# Designing a minibinder for a DUF3617 family protein

Our target was a DUF3617 family protein from Oryzomicrobium.

Target sequence: MPRPTFHRLALPALALLLPFASAQAADPVVQPGLWEFRMEISAPGGMTAIPAQTLKRCLTAKDIAENRHIAPNDPKNPCTVSNVKNSGGKFSYDLACKTGGQSMTGSATGTVAAESFDLQSKMRFSPSIEGLGEVQQRMTGKRIGTC

Starting binder: MIEEVKEALKDLRKIRRESAIASYAIFYTIGFFKDKYDEKGAEEVYKIIDEITKFLSKAEKILEKELKELEEEEEE

Every structure and effect described here came from a prediction model rather than a measurement, and real binding may differ.

## p.Phe27Ala + p.Phe33Trp

This mutant was predicted to leave binding essentially unchanged, so the starting design remained the current lead. Alanine at binder position 27 kept touching the target's Asn77 and Thr99 but gave up Pro72, Cys79, Cys97 and Met104. In the binder's loop, Trp33 retained only target Leu55. The contacts don't explain why these losses were tolerated.

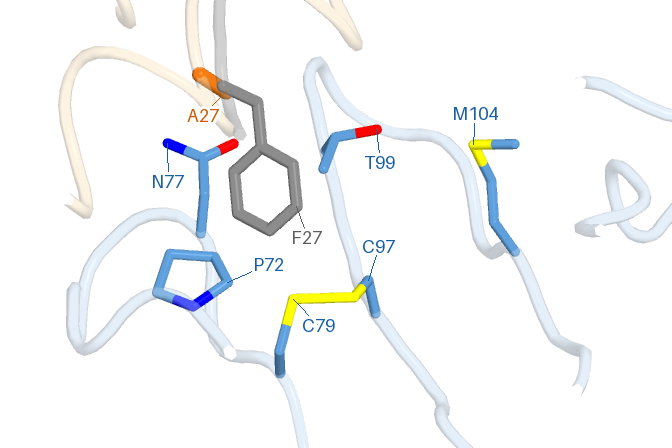
The p.Phe27Ala change near target Pro72, Asn77 and Thr99, with the old side chain gray, the new one orange and target residues blue. Throughout, dashed lines are the polar contacts of just the one model drawn; the text goes by what most predictions agree on, which may be fewer bonds.

## p.Phe32Met + p.Lys36Tyr

Together, these changes were predicted to stabilize the complex, and the mutant became the current lead. Met32, at the end of the binder's first helix, kept phenylalanine's contacts and added target Phe37 and Pro72, perhaps because a flexible chain fitted that hydrophobic patch better. In the loop, Tyr36 left target Leu55 to lie against Lys56 and Arg57, hydrogen bonding to the Lys56 backbone. Either change could have driven the gain.

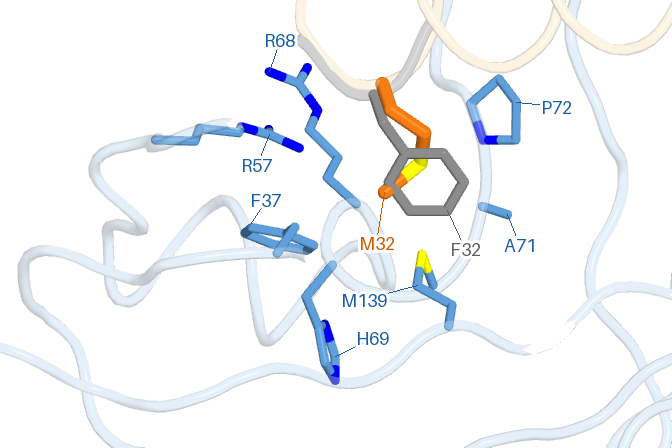
The p.Phe32Met change among target Phe37, His69, Pro72 and Met139.

## p.Ala25Asn + p.Asp35Glu + p.Ser57Ile

Predicted binding hardly moved, and the current lead stayed. The binder's Asn25 traded target Ile50 for Ile41, while Ile57 only grazed Gln102. Binder Glu35 formed salt bridges with target Arg57 and Arg68 but also approached the negative Asp63, which may have offset the attraction.

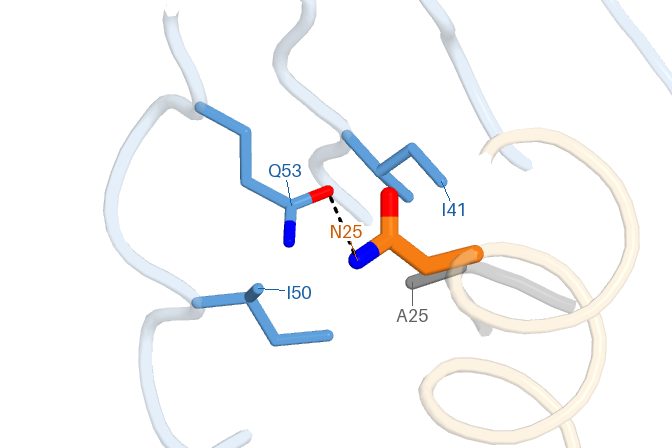
The p.Ala25Asn change beside target Ile41, Ile50 and Gln53.

## p.Arg13Lys + p.Glu18His + p.Phe27Tyr

The model expected similar stability, so these changes were not kept. Binder Lys13 preserved the salt bridge to target Glu130, suggesting that either positive side chain could serve. His18 rested on target Met47 without glutamate's backbone hydrogen bond, and Tyr27 shifted toward the target's Asn77 and Gly100.

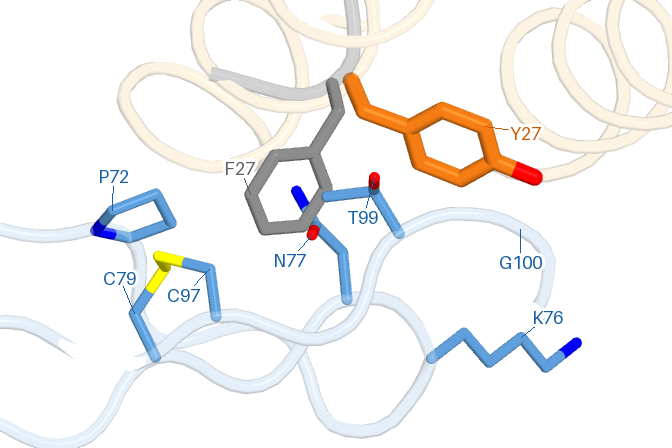
The p.Phe27Tyr change near target Asn77, Thr99 and Gly100.

## p.Tyr28Trp + p.Lys40Glu

Here the prediction was neutral, leaving the current lead in place. Tryptophan, in the binder's first helix, lost tyrosine's hydrogen bond to the target's Ile70 backbone but reached Ala71, Leu95 and Met139. Wider packing plausibly paid for the missing bond. Binder position 40 had no lasting contact in either form.

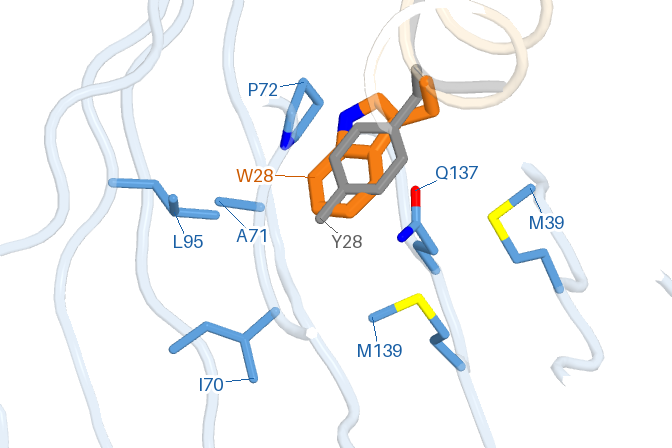
The p.Tyr28Trp change among target Ile70, Pro72, Leu95 and Met139.

## p.Tyr28Trp + p.Asp35Glu

This pairing was predicted neither to boost nor to diminish binding, and it was set aside. Binder Trp28 filled much the same site, and Glu35 again sat between the target's two arginines and Asp63. Notice that extra contacts did not automatically make a better design.

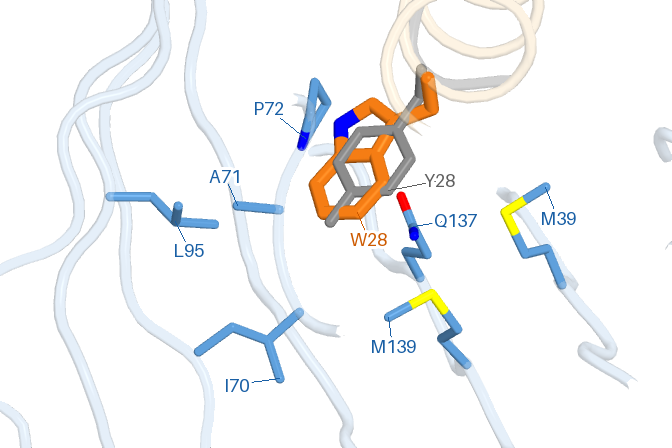
The p.Tyr28Trp change with target Met39, Pro72, Gln137 and Met139.

## p.Tyr28Arg + p.Tyr36Val

The pair was predicted to destabilize the complex and was dropped. Binder Arg28 hydrogen bonded to target Ile70 and Gln137 but lost Met39, and its charge probably suited this largely hydrophobic site poorly. Val36 only brushed target Lys56, giving up tyrosine's packing and backbone bond.

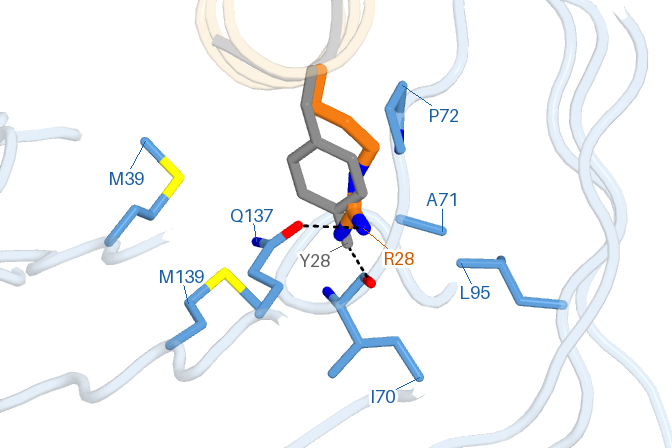
The p.Tyr28Arg change near target Met39, Ile70, Pro72 and Gln137.

## p.Arg17Tyr + p.Phe27Ser + p.Phe33Met

We saw diminished predicted binding, and the current lead held. Binder Tyr17 exchanged arginine's backbone bonds to target Gly45 and Glu130 for one to Gly133, and settled against Phe125 and Ile129. Ser27 kept only target Thr99, and Met33 only Leu55. Similar losses at 27 and 33 had been tolerated before, so those alone may not explain the decline.

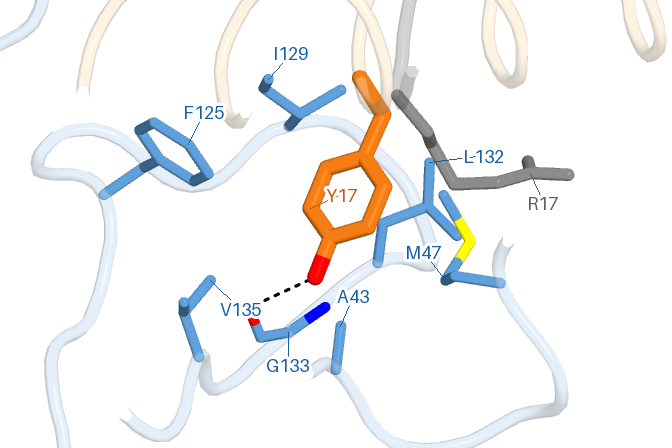
The p.Arg17Tyr change near target Phe125, Ile129, Leu132 and Gly133.

## p.Tyr24Phe + p.Ala25Asn + p.Ser57Ile

This combination was predicted to boost binding and became the current lead. Without its hydroxyl, the binder's Phe24 lost a hydrogen bond to target Gln137 but reached Leu95 and Cys97, nonpolar partners for a plain ring. Asn25 hydrogen bonded to target Gln53, while Ile57 skimmed Gly100. Those two changes had appeared in a neutral mutant, which pointed toward Phe24 without isolating it.

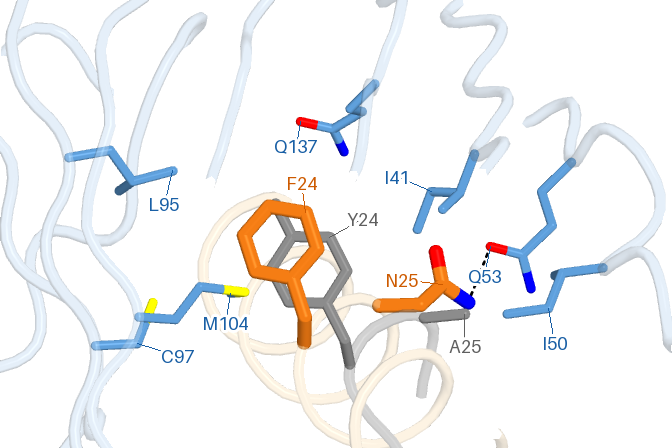
The p.Tyr24Phe and p.Ala25Asn changes near target Ile41, Gln53, Leu95 and Cys97.

## p.Tyr28Met + p.Lys34Pro

A less stable complex was predicted, so neither change was retained. Binder Tyr28 had been hydrogen bonding to target Ile70 and Tyr93 and touching Leu95, Gln137 and Met139; methionine held only Pro72. The site seemed to want a large ring. Pro34 lost lysine's contact with target Arg68 and may also have constrained the binder's loop.

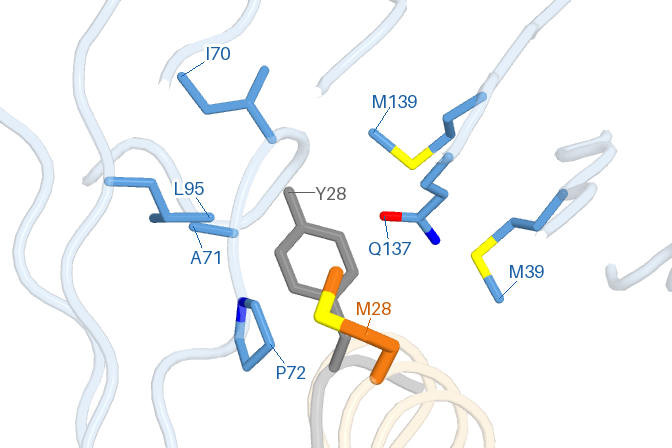
The p.Tyr28Met change near target Pro72, Leu95 and Met139.

## p.Arg13His + p.Asp35Glu

These changes were predicted to diminish binding and were discarded. The binder's His13 still touched target Glu130 but made no salt bridge, as expected of a mostly uncharged side chain. Glu35 kept aspartate's bridge to target Arg57, making the lost charge at 13 the likelier cause.

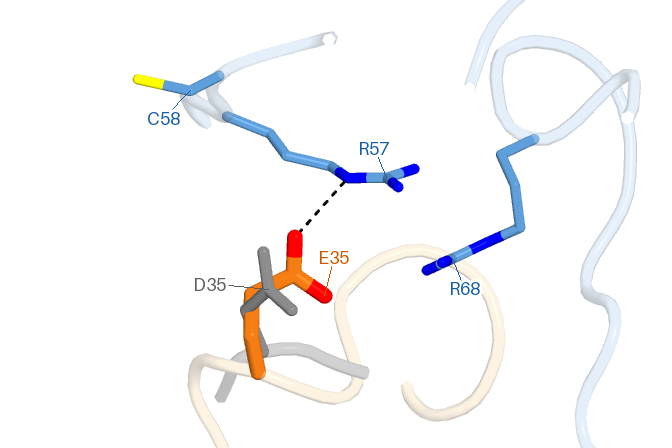
The p.Asp35Glu change beside target Arg57, Cys58 and Arg68.

## p.Arg16Ile + p.Asp50Ser + p.Lys54Ser

The prediction was a sharply destabilized complex, and the current lead remained. Binder Ile16 could not make arginine's hydrogen bond to target Gln102. On the second helix, Ser50 lost aspartate's bonds to target Thr99 and Gly100, while Ser54 swapped contact with Gly100 for a bond to Gln102. Both helices had probably loosened their hold on this region.

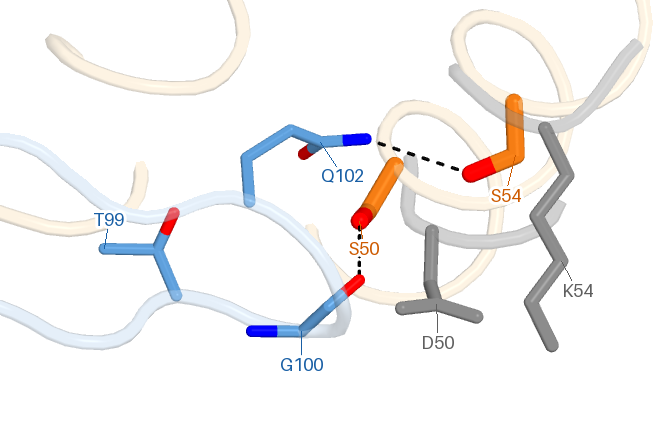
The p.Asp50Ser and p.Lys54Ser changes near target Thr99, Gly100 and Gln102, with the old binder laid onto the new pose.

## p.Ser23Ala + p.Ala59Glu

This mutant was predicted to stabilize the complex and took over as the current lead. Binder Ala23 lightly touched target Met104, and Glu59 had no persistent partner. Elsewhere, binder Glu39 gained a salt bridge to target Lys76. Alanine favors helices, which might have helped, but the changed residues' own contacts explained little.

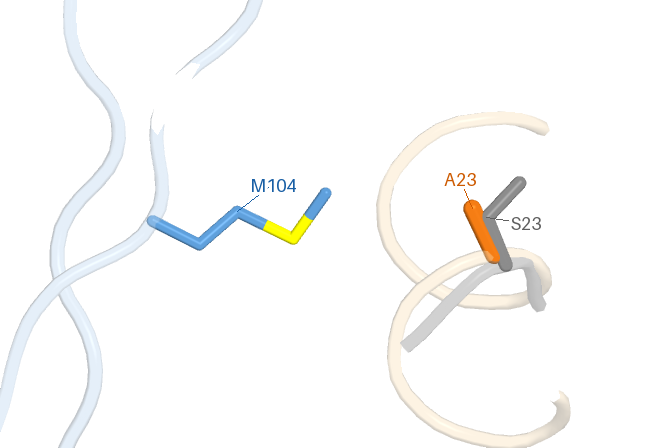
The p.Ser23Ala change beside target Met104.

## p.Tyr46Phe + p.Ile57Gln

Predicted binding was greatly diminished, and we kept the current lead. Tyr46, on the binder's second helix, had rested on target Lys76, Asn77 and Pro78 and hydrogen bonded to Asn77. Phenylalanine scarcely reached Asn77, suggesting that the hydroxyl held the ring in place. Binder position 57 stayed peripheral, though its change may have contributed.

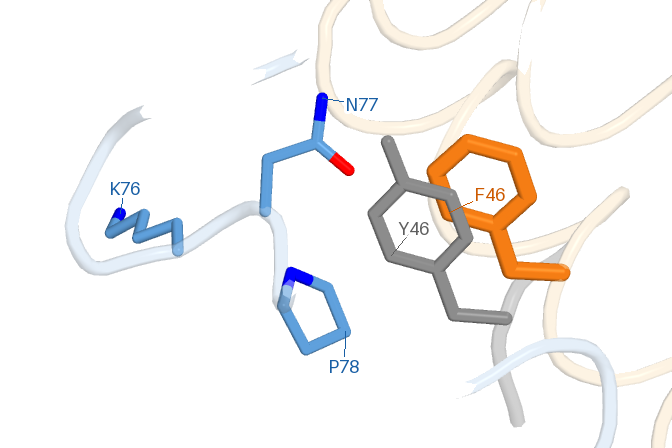
The p.Tyr46Phe change near target Lys76, Asn77 and Pro78.

## p.Arg17Tyr + p.Phe33Gly + p.Tyr46Asn

This trio was predicted to destabilize the complex severely and was not adopted. The binder shifted its pose. Its Tyr17 spread across the target surface around Phe125, but Gly33 surrendered the packing on Phe37, Leu55 and Arg57. Asn46 hydrogen bonded to target Lys76 and Asn77 without tyrosine's packing, so polar bonds alone may have been insufficient there.

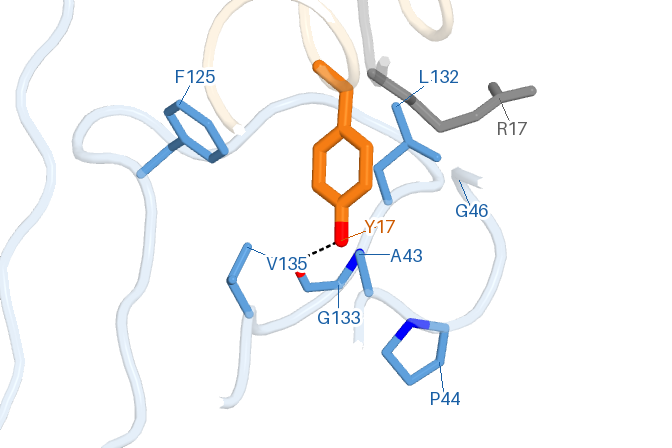
The p.Arg17Tyr change near target Ala43, Phe125, Leu132 and Val135.

## p.Phe27Tyr + p.Met32Phe + p.Asp50Glu

The model predicted strongly diminished binding, leaving the current lead untouched. Binder Tyr27 added a hydrogen bond to target Thr99, but Phe32 lost Ala71 and Pro72. Glu50 lost aspartate's bonds to target Thr99 and Gly100 despite having the same charge, hinting that length mattered.

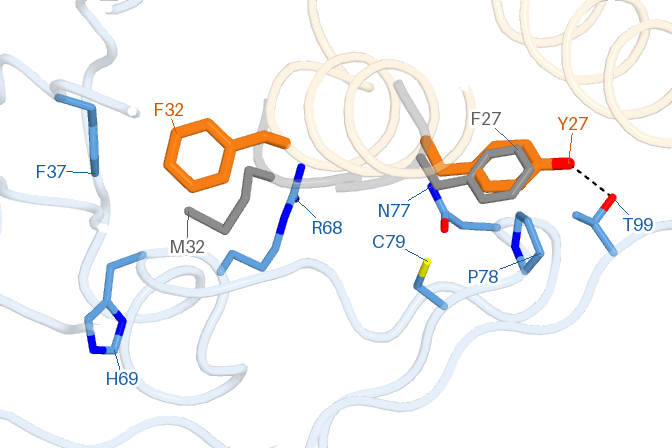
The p.Met32Phe and p.Phe27Tyr changes near target Phe37, His69, Asn77 and Thr99.

## p.Ala22Gln + p.Glu43Tyr + p.Asp50His

Marked destabilization was predicted, and the mutant was abandoned. Binder Gln22, like alanine, only grazed target Ile50, while Tyr43 forfeited the salt bridge to Lys76. His50 bonded to the target's Gly101 backbone instead of Thr99 and Gly100. Once again, replacing Asp50 accompanied a large decline, though never as the sole change.

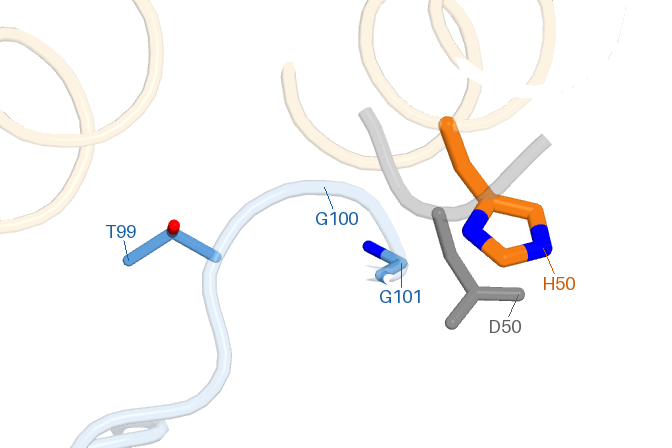
The p.Asp50His change beside target Thr99, Gly100 and Gly101.

## p.Ile2Leu + p.Lys34Pro

Binding was predicted to diminish, so the current lead stood. Binder position 2 made no stable contact either way. Pro34 lost lysine's salt bridge to target Asp74, and neighboring Asp35 and Tyr36 lost contacts with the target's arginines, consistent with proline disturbing the loop.

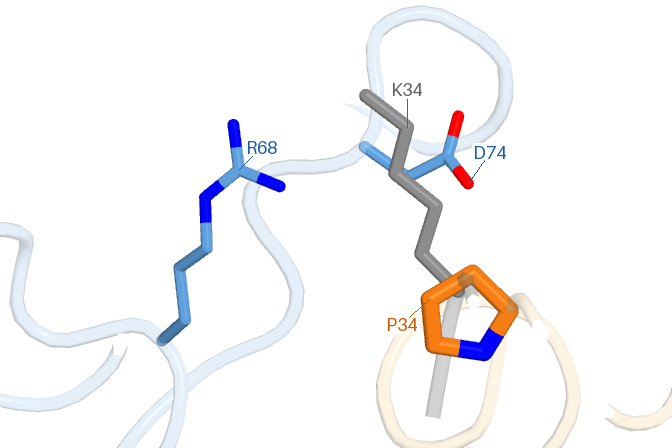
The p.Lys34Pro change near target Arg68 and Asp74.

## p.Gly31Tyr + p.Phe33Val

These changes were predicted to destabilize the complex and were left behind. Binder Tyr31 reached target Ile70, Ala71 and Pro72, precisely the residues that Met32 lost, so it apparently displaced its neighbor. The smaller Val33 kept only target Leu55.

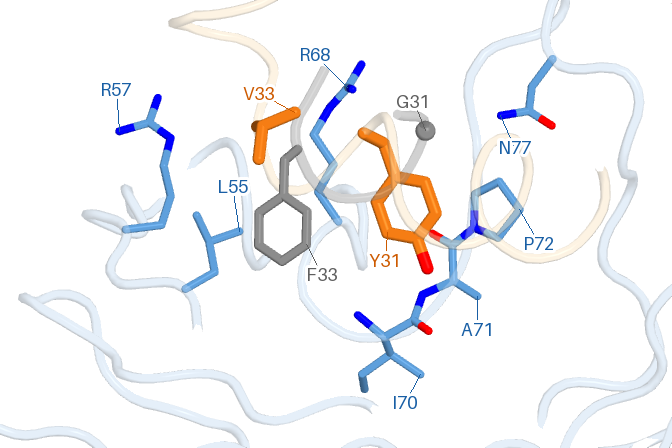
The p.Gly31Tyr and p.Phe33Val changes near target Leu55, Arg57, Ile70 and Pro72.

## What the predictions favored

The best design carried p.Ser23Ala + p.Tyr24Phe + p.Ala25Asn + p.Phe32Met + p.Lys36Tyr + p.Ser57Ile + p.Ala59Glu. It was predicted to bind far better than the start, with a confidently modelled interface.

Final binder: MIEEVKEALKDLRKIRRESAIAAFNIFYTIGMFKDYYDEKGAEEVYKIIDEITKFLIKEEKILEKELKELEEEEEE

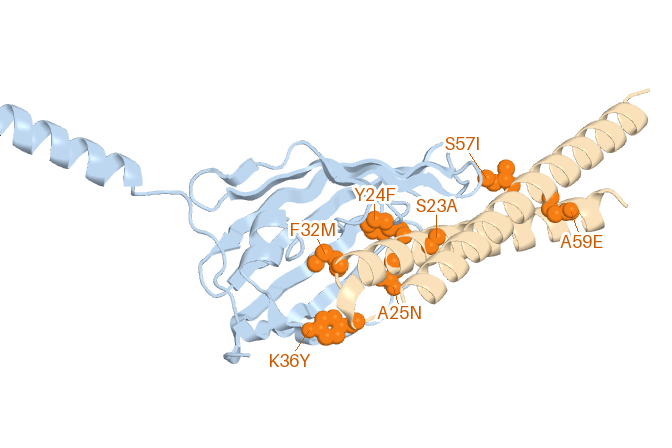
The final complex, with the target pale blue, the binder pale orange and side chains differing from the start as orange spheres.

So what did this target want? Mostly from combined changes, we inferred that the predictions favored a hydrophobic center on the binder's first helix: Phe24 against target Ile41 and Leu95, tyrosine or tryptophan at 28 near Pro72, and flexible Met32 beside Phe37. Binder position 27 was more forgiving. In the loop, they favored aromatic residues at 33 and 36, both near target Arg57.

Around that center, they favored a positive charge at binder position 13 for target Glu130, arginines at 16 and 17, and Lys34 for target Asp74. On the second helix, Glu43 paired with target Lys76, Tyr46 offered both ring and hydroxyl to the Asn77 loop, and short Asp50 held Thr99 and Gly100.

The predictions argued against replacing binder Tyr46 or Asp50, and against tyrosine at 17, nonaromatic residues at 28, bulk at 31, small residues at 33 and proline at 34.